Mutations in a nanobody modelled against a Rhizobium Immunity protein 35 domain-containing protein

The starting design is a 122-residue nanobody (VHH) that sits across helical and strand surfaces of its target, an Immunity protein 35 domain-containing protein from Rhizobium. Every structure and binding outcome here comes from computation, and none has been measured. Residues are numbered sequentially along each chain, without an antibody numbering scheme.

Target sequence: MTRNEALEIMHAFLRDAEKTRIRPENAPLAITGMKELADPPGWVFYFNTQKWAETRLFEHAIIGQGPTIVLADGRLLDGGSAESVDMVLRRFGVSKSAPAEFSPRST

Starting nanobody: QVQLQESGGGLVQAGGSLRLSCAASGTISNFLLSGWYRQAPGKEREFVATILDTGKTIYADSVKGRFTISRDNAKNTVYLQMNSLKPEDTAVYYCAVMPSWRGGLPPSGYYWGQGTQVTVSS

Backbone model:
């Protein structure tokens, strides 16, 4: 999976978030950070309102989101408030430094 | 609650074609991501294809030009058309769906089907 394909998945996530998760006055959303993961392979995204990204004024910021991870295997992992990247990976059962064999469901 | 049922698997000769179907049941009005994964014996589960809310498609390099993902929203069904099949395509194929988020509930991640066996003989 390429970087641009991961971005397309992230933009699908943001379109859904704009419709279902935030108050209308807080749209549109924007990606405010992106970094590559080596293990497991993928990308980490951060986002907030476009107004916050442009102004850095606290009144425009939303809270409650965490890192959004798009794995190279095409999975999107939706991080919650106060979660680190490692906490999100663990909650979704994704192992670091091990072969990328994932369970179809957690027990 | 969503349940996914795959169908269309089977035994096929190399160079042949199969069409997989993944029917979703239950109350779900929108899918954020829909896709197909596969797992061969002794191997890790690997990505095959996904279709986004816009209808844009993403494929693994190993299947590009041979496989086509599509979706029928009226039937809540995702398809995988597999052409020019090779023995290395032999695997259990799984449908996976991430539903649109709904307020008041934490995201549950993906729903997964039970899998359908595809066997490609040489």

On the helical side, the binder's CDR1 residues Leu32 and Leu33 lie against target Ile9, Ala12, Phe13 and Asp16. In CDR2, Leu52 and Ile58 cover target Glu5, Glu8 and Ile9, while Asp53 and Lys56 form salt bridges with target Arg15 and Glu8, respectively. In CDR3, Ser100 and Trp101 reach target Asp16, Thr20 and Arg21, and Met98 and Tyr110 meet the strand at Arg75 and Leu76. Framework Tyr37 and Phe47 flank target Asp73. Each mutant is made from the current lead, initially this design, and compared with it.

With Met98 to Tyr and Gly103 to Phe, both in CDR3, predicted affinity improves. Tyr98 keeps the contact with target Leu76, and position 103 has no stable contact before or after. Binder Leu52 gains target Ile9 and Phe47 gains Gly74, while Leu32 loses Phe13. An aromatic ring may cover Leu76 better, but the two effects cannot be separated. This mutant becomes the current lead.

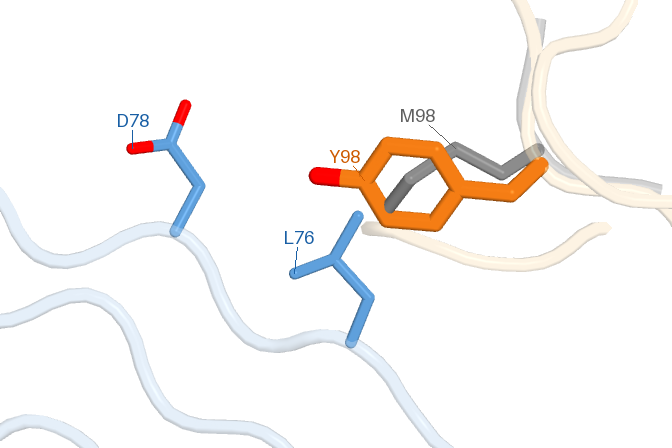
Met98 to Tyr near target Leu76 and Asp78, with the old side chain in gray, the new one in orange and target residues in blue. Only one of the repeated predictions is pictured each time, with dashes for its possible hydrogen bonds; the text follows the consensus of the predictions, so the two can differ.

The CDR2 mutant Leu52 to Arg is predicted to bind far worse. Leucine rests against target Glu8 and Ile9, whereas the arginine mutant cannot be placed reliably. Despite the nearby glutamate, a long, charged side chain probably fits this partly nonpolar helix face poorly.

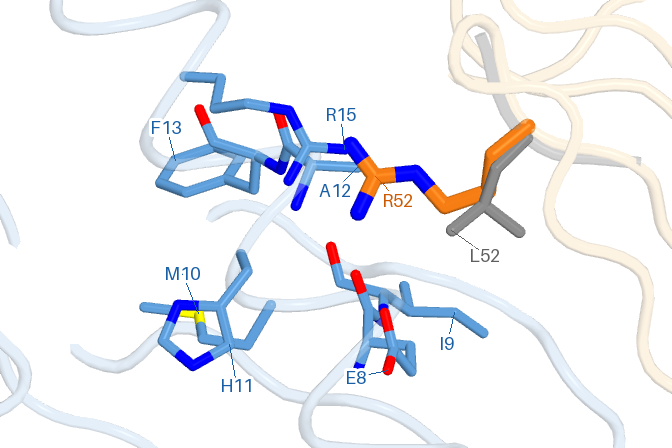
Leu52 to Arg, overlaid on the earlier design's pose, near target Glu8, Ile9 and Ala12.

Ile58 to Leu, also in CDR2, performs on par with the current lead in the prediction. Either isomer touches target Glu5 and Ile9, although binder Phe47 loses Gly74. The site appears to tolerate a shift in branching, and the lead keeps Ile58.

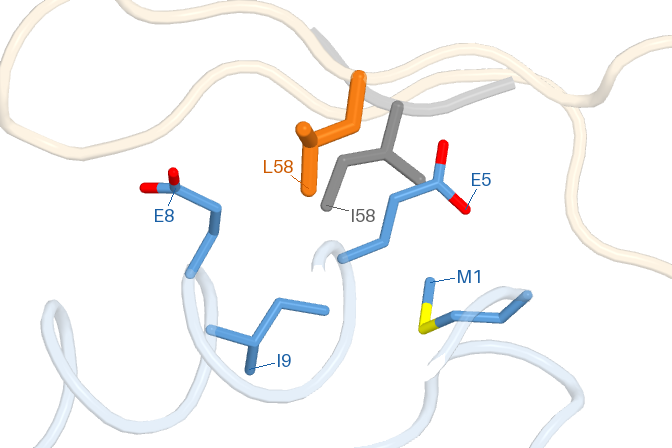
Ile58 to Leu beside target Met1, Glu5, Glu8 and Ile9.

Tyr98 to Phe with Tyr110 to Val is predicted to leave the nanobody a much poorer binder. In the lead, Tyr98 contacts target Leu76 and Tyr110 hydrogen-bonds to its backbone. The mutant has no dependable binding geometry, plausibly because valine can supply neither that bond nor the reach of a ring, though neither mutation is isolated.

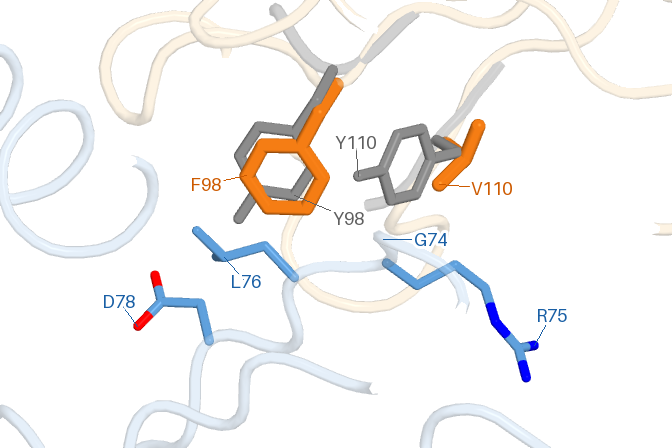
Tyr98 to Phe and Tyr110 to Val near target Gly74, Arg75, Leu76 and Asp78.

For Tyr110 to Glu alone, predicted affinity falls sharply. A salt bridge with target Arg75 replaces the bond to the Leu76 backbone. Binder Tyr98 gains a hydrogen bond to target Asp78, and Leu32 shifts from Asp16 to Phe13. The new charge pair apparently cannot compensate for the tyrosine's ring and hydroxyl.

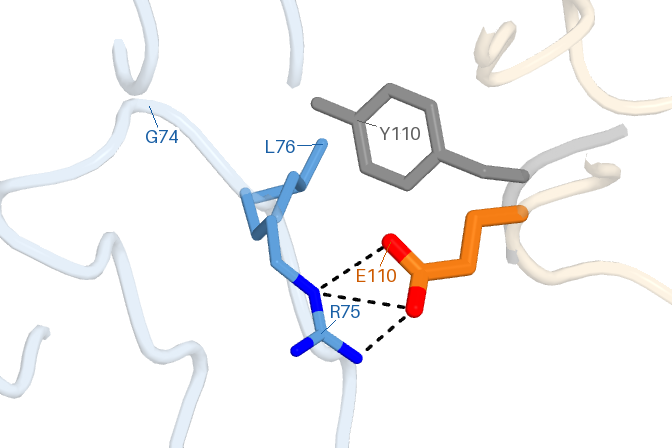
Tyr110 to Glu beside target Gly74, Arg75 and Leu76.

The CDR2 mutant combining Leu52 to Phe and Thr54 to Ser is expected to bind far worse. Phe52 keeps target Ile9 but exchanges Glu8 for Ala12, and Ser54 loses the threonine's marginal contact with Arg15. Binder Leu33 also comes away from target Ile9 and Leu76. The larger ring may disturb neighbouring packing, an effect not offset by polar contacts gained with target Glu8 and Asp78, although the serine could contribute.

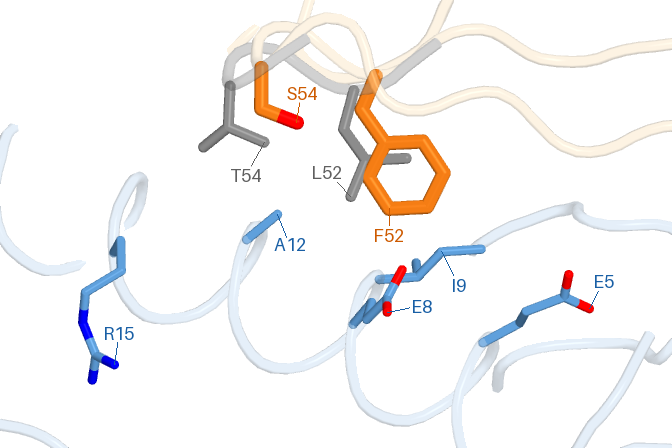
Leu52 to Phe and Thr54 to Ser near target Glu8, Ile9, Ala12 and Arg15.

Leu52 to Trp with Tyr98 to Phe performs far below the current lead in the model. The lead's residues touch target Glu8 and Ile9 on the helix and Leu76 on the strand, but the mutant's placement is uncertain. Crowding at position 52 would fit the arginine and phenylalanine results, though the loss of the Tyr98 hydroxyl may also matter.

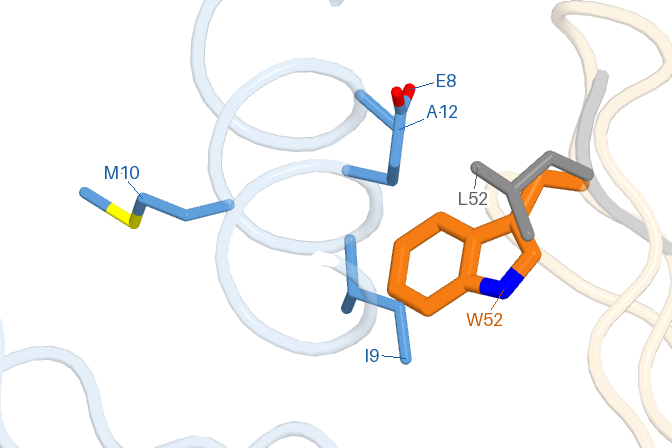
Leu52 to Trp, overlaid on the earlier design's pose, near target Glu8, Ile9 and Ala12.

Ser100 to Asp in CDR3 is predicted to make a much weaker binder. Serine hydrogen-bonds to target Asp16, whereas aspartate puts a negative charge beside it. Binder Leu32 also moves from Asp16 to Phe13. Trading a hydrogen bond for repulsion is the likely cause.

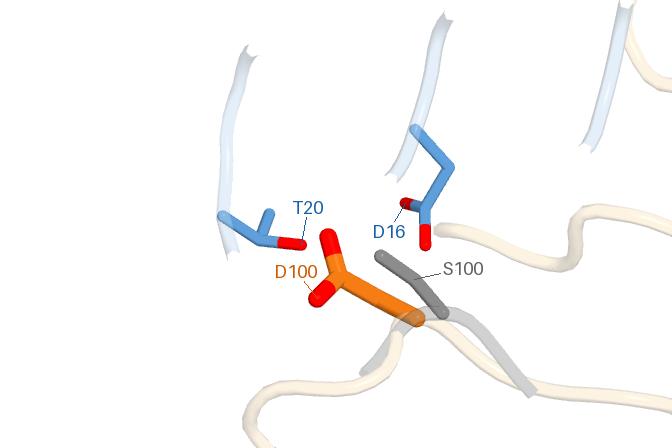
Ser100 to Asp near target Asp16 and Thr20.

With Leu32 to Asp in CDR1 and Pro107 to Leu in CDR3, predicted affinity drops steeply. Leu32 lies against target Asp16, while Pro107 only grazes Arg91 and Phe92. No reliable complex emerges for the mutant. Repulsion from Asp16 is plausible, but replacing proline could also reshape the loop.

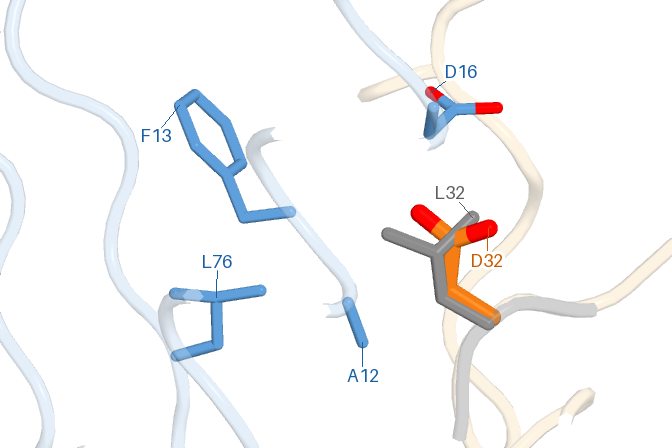
Leu32 to Asp, overlaid on the earlier design's pose, near target Ala12, Phe13, Asp16 and Leu76.

The mutant carrying Tyr98 to Phe and Tyr110 to Phe is predicted to bind worse. Phe98 still contacts target Leu76, and Phe110 lies against Arg75 and Leu76 without the backbone hydrogen bond. The loss is milder than with Phe98 and Val110, suggesting that the ring at position 110 is useful in itself. At least one of the hydroxyls appears to help as well.

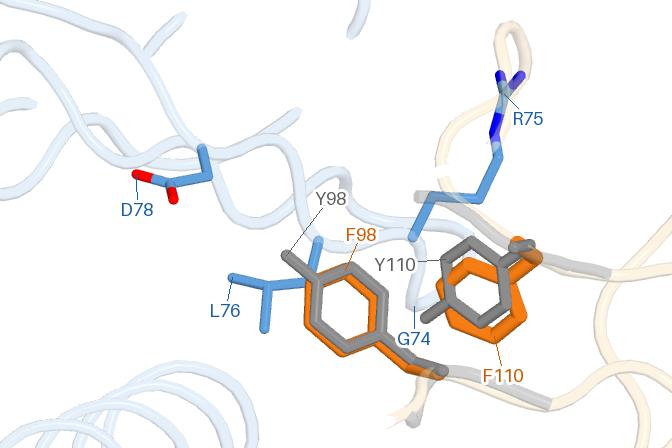
Tyr110 to Phe and Tyr98 to Phe beside target Gly74, Arg75, Leu76 and Asp78.

Trp101 to Phe with Tyr110 to Asp fares far worse than the current lead in the prediction. Phe101 keeps the main-chain bond to target Asp16 and the contact with Arg21, losing Thr20 but reaching Phe13 and Ala17. Asp110 touches target Arg75 but gives up the Leu76 bond, and binder Asp53 comes close to the like charge of Asp16. The acid at position 110 is a suspect, given the glutamate result.

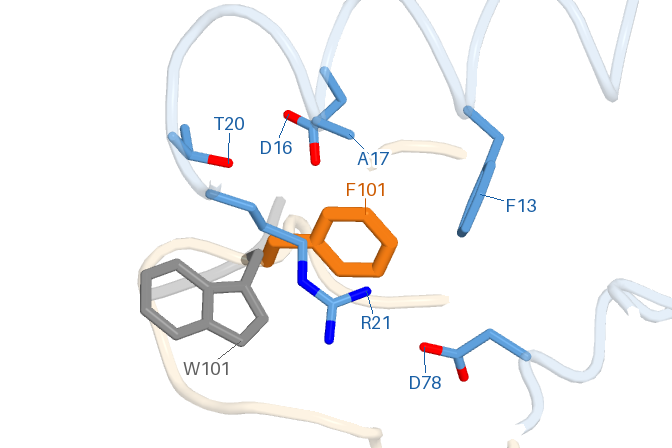
Trp101 to Phe among target Phe13, Asp16, Ala17, Thr20 and Arg21.

Tyr110 to Asp by itself is predicted to leave the nanobody a much poorer binder. Like glutamate, it trades the bond to the target Leu76 backbone for a salt bridge with Arg75, and binder Leu32 again shifts from Asp16 to Phe13. This mutation could account for the preceding loss, so the effect of Phe101 remains unknown.

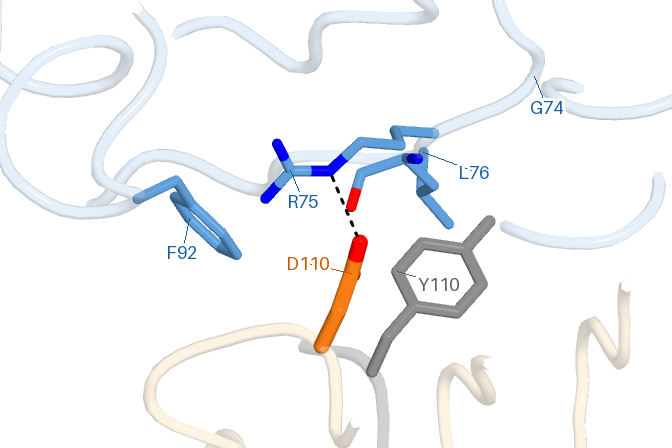
Tyr110 to Asp near target Gly74, Arg75, Leu76 and Phe92.

With Lys56 to Leu in CDR2 and Ser108 to Asn in CDR3, predicted affinity is retained. Leu56 touches target Glu8 as lysine does, position 108 still only brushes Phe92, and binder Arg102 gains Thr20. A positive charge at position 56 seems dispensable in this pairing. Neither mutation is carried forward.

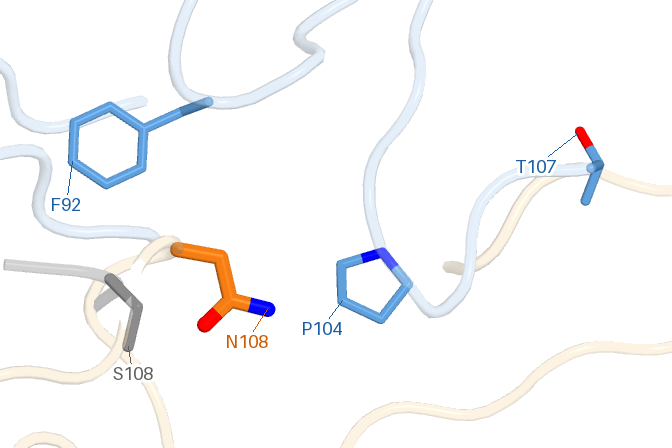
Ser108 to Asn near target Phe92, Pro104 and Thr107.

The mutant with Leu32 to Asp and Ser108 to Thr is expected to bind far worse. It replaces the leucine against target Asp16 and a serine at the fringe of Phe92, and the model finds no trustworthy arrangement. Asp32 is common to two such results with different partners, which points to an acid beside Asp16 as the probable cause.

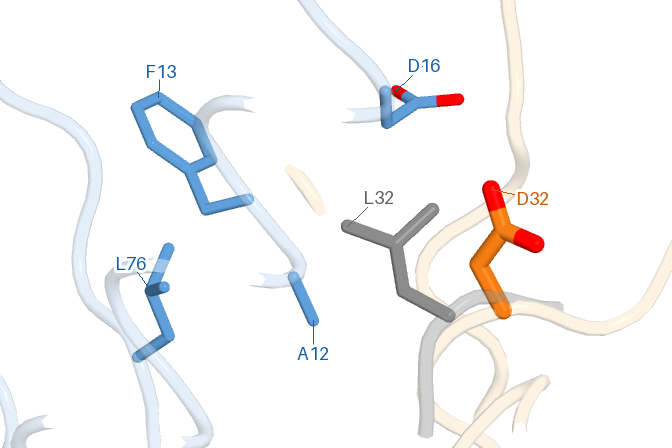
Leu32 to Asp near target Ala12, Phe13, Asp16 and Leu76.

Trp101 to Arg with Leu105 to Val, both in CDR3, outperforms the current lead in the prediction. Arg101 keeps the main-chain bond to target Asp16 and the contact with Arg21, but loses Thr20 and brings a like charge near Arg21. Position 105 has no stable contact in either form. These contacts do not explain the gain, and neither mutation can be credited alone. Both enter the current lead.

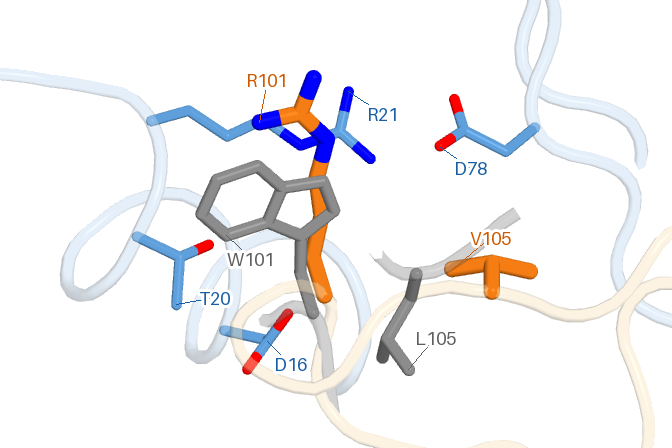
Trp101 to Arg and Leu105 to Val, shown with target Asp16, Thr20, Arg21 and Asp78.

Thr54 to Asn in CDR2 is predicted to make a better binder. Threonine scarcely reaches target Arg15, whereas asparagine settles against it. The longer polar side chain probably complements the salt bridge from neighbouring binder Asp53. This mutant becomes the current lead.

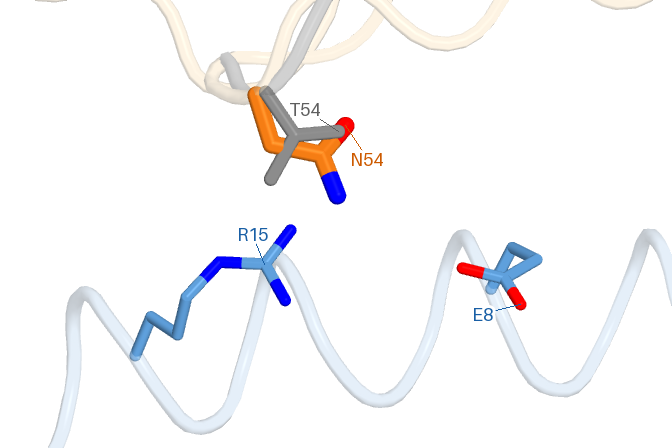
Thr54 to Asn near target Glu8 and Arg15.

For Leu32 to Val with Tyr98 to Arg, predicted affinity is about unchanged. Val32 preserves the contacts with target Ala12 and Asp16. Arg98 still touches target Leu76, adding a hydrogen bond to its backbone and a salt bridge with Asp78. Binder Lys64 pairs with target Glu5, while Leu33 loses Leu76. The added polar contacts may be offset by lost packing, and the lead stays as it is.

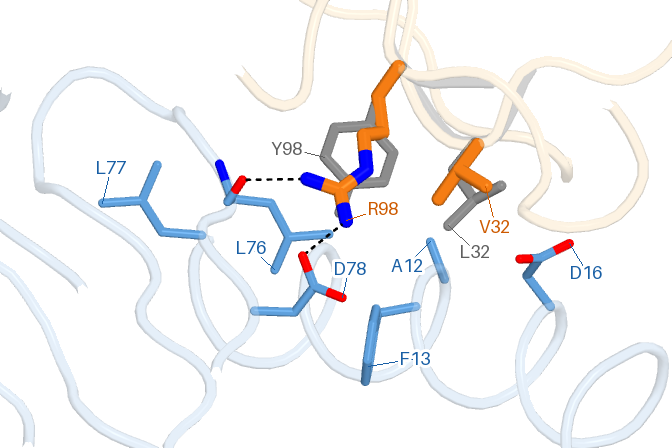
Leu32 to Val and Tyr98 to Arg near target Ala12, Asp16, Leu76 and Asp78.

The best design overall carries Thr54 to Asn, Met98 to Tyr, Trp101 to Arg, Gly103 to Phe and Leu105 to Val. Its interface is modelled with confidence, and it is predicted to bind far better than the starting design.

Final nanobody: QVQLQESGGGLVQAGGSLRLSCAASGTISNFLLSGWYRQAPGKEREFVATILDNGKTIYADSVKGRFTISRDNAKNTVYLQMNSLKPEDTAVYYCAVYPSRRFGVPPSGYYWGQGTQVTVSS

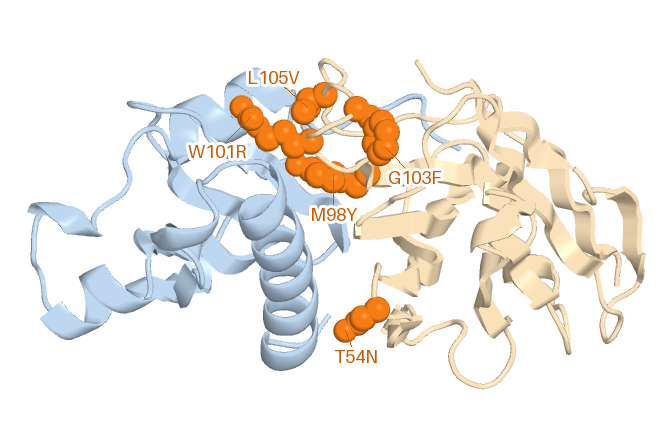
The final complex, with the target in pale blue, the binder in pale orange and side chains that differ from the start as orange spheres.

The predictions favor a binder that covers the target helix from Glu5 to Ala12 with moderately sized aliphatic side chains: leucine at binder position 52, isoleucine or leucine at 58, and leucine or possibly valine at 32. Target Arg15 is well served by binder Asp53 and Asn54. Target Asp16 is best met by a neutral hydrogen-bonding side chain such as Ser100, together with the main chain of residue 101. Along the strand, the models prefer Tyr110 bonded to the target Leu76 backbone and a long or aromatic side chain at position 98 against Leu76, with framework Tyr37 and Phe47 remaining around Asp73. They disfavor acids facing Asp16, larger residues at position 52, and replacing Tyr110 with an acid, even one that forms a salt bridge with target Arg75.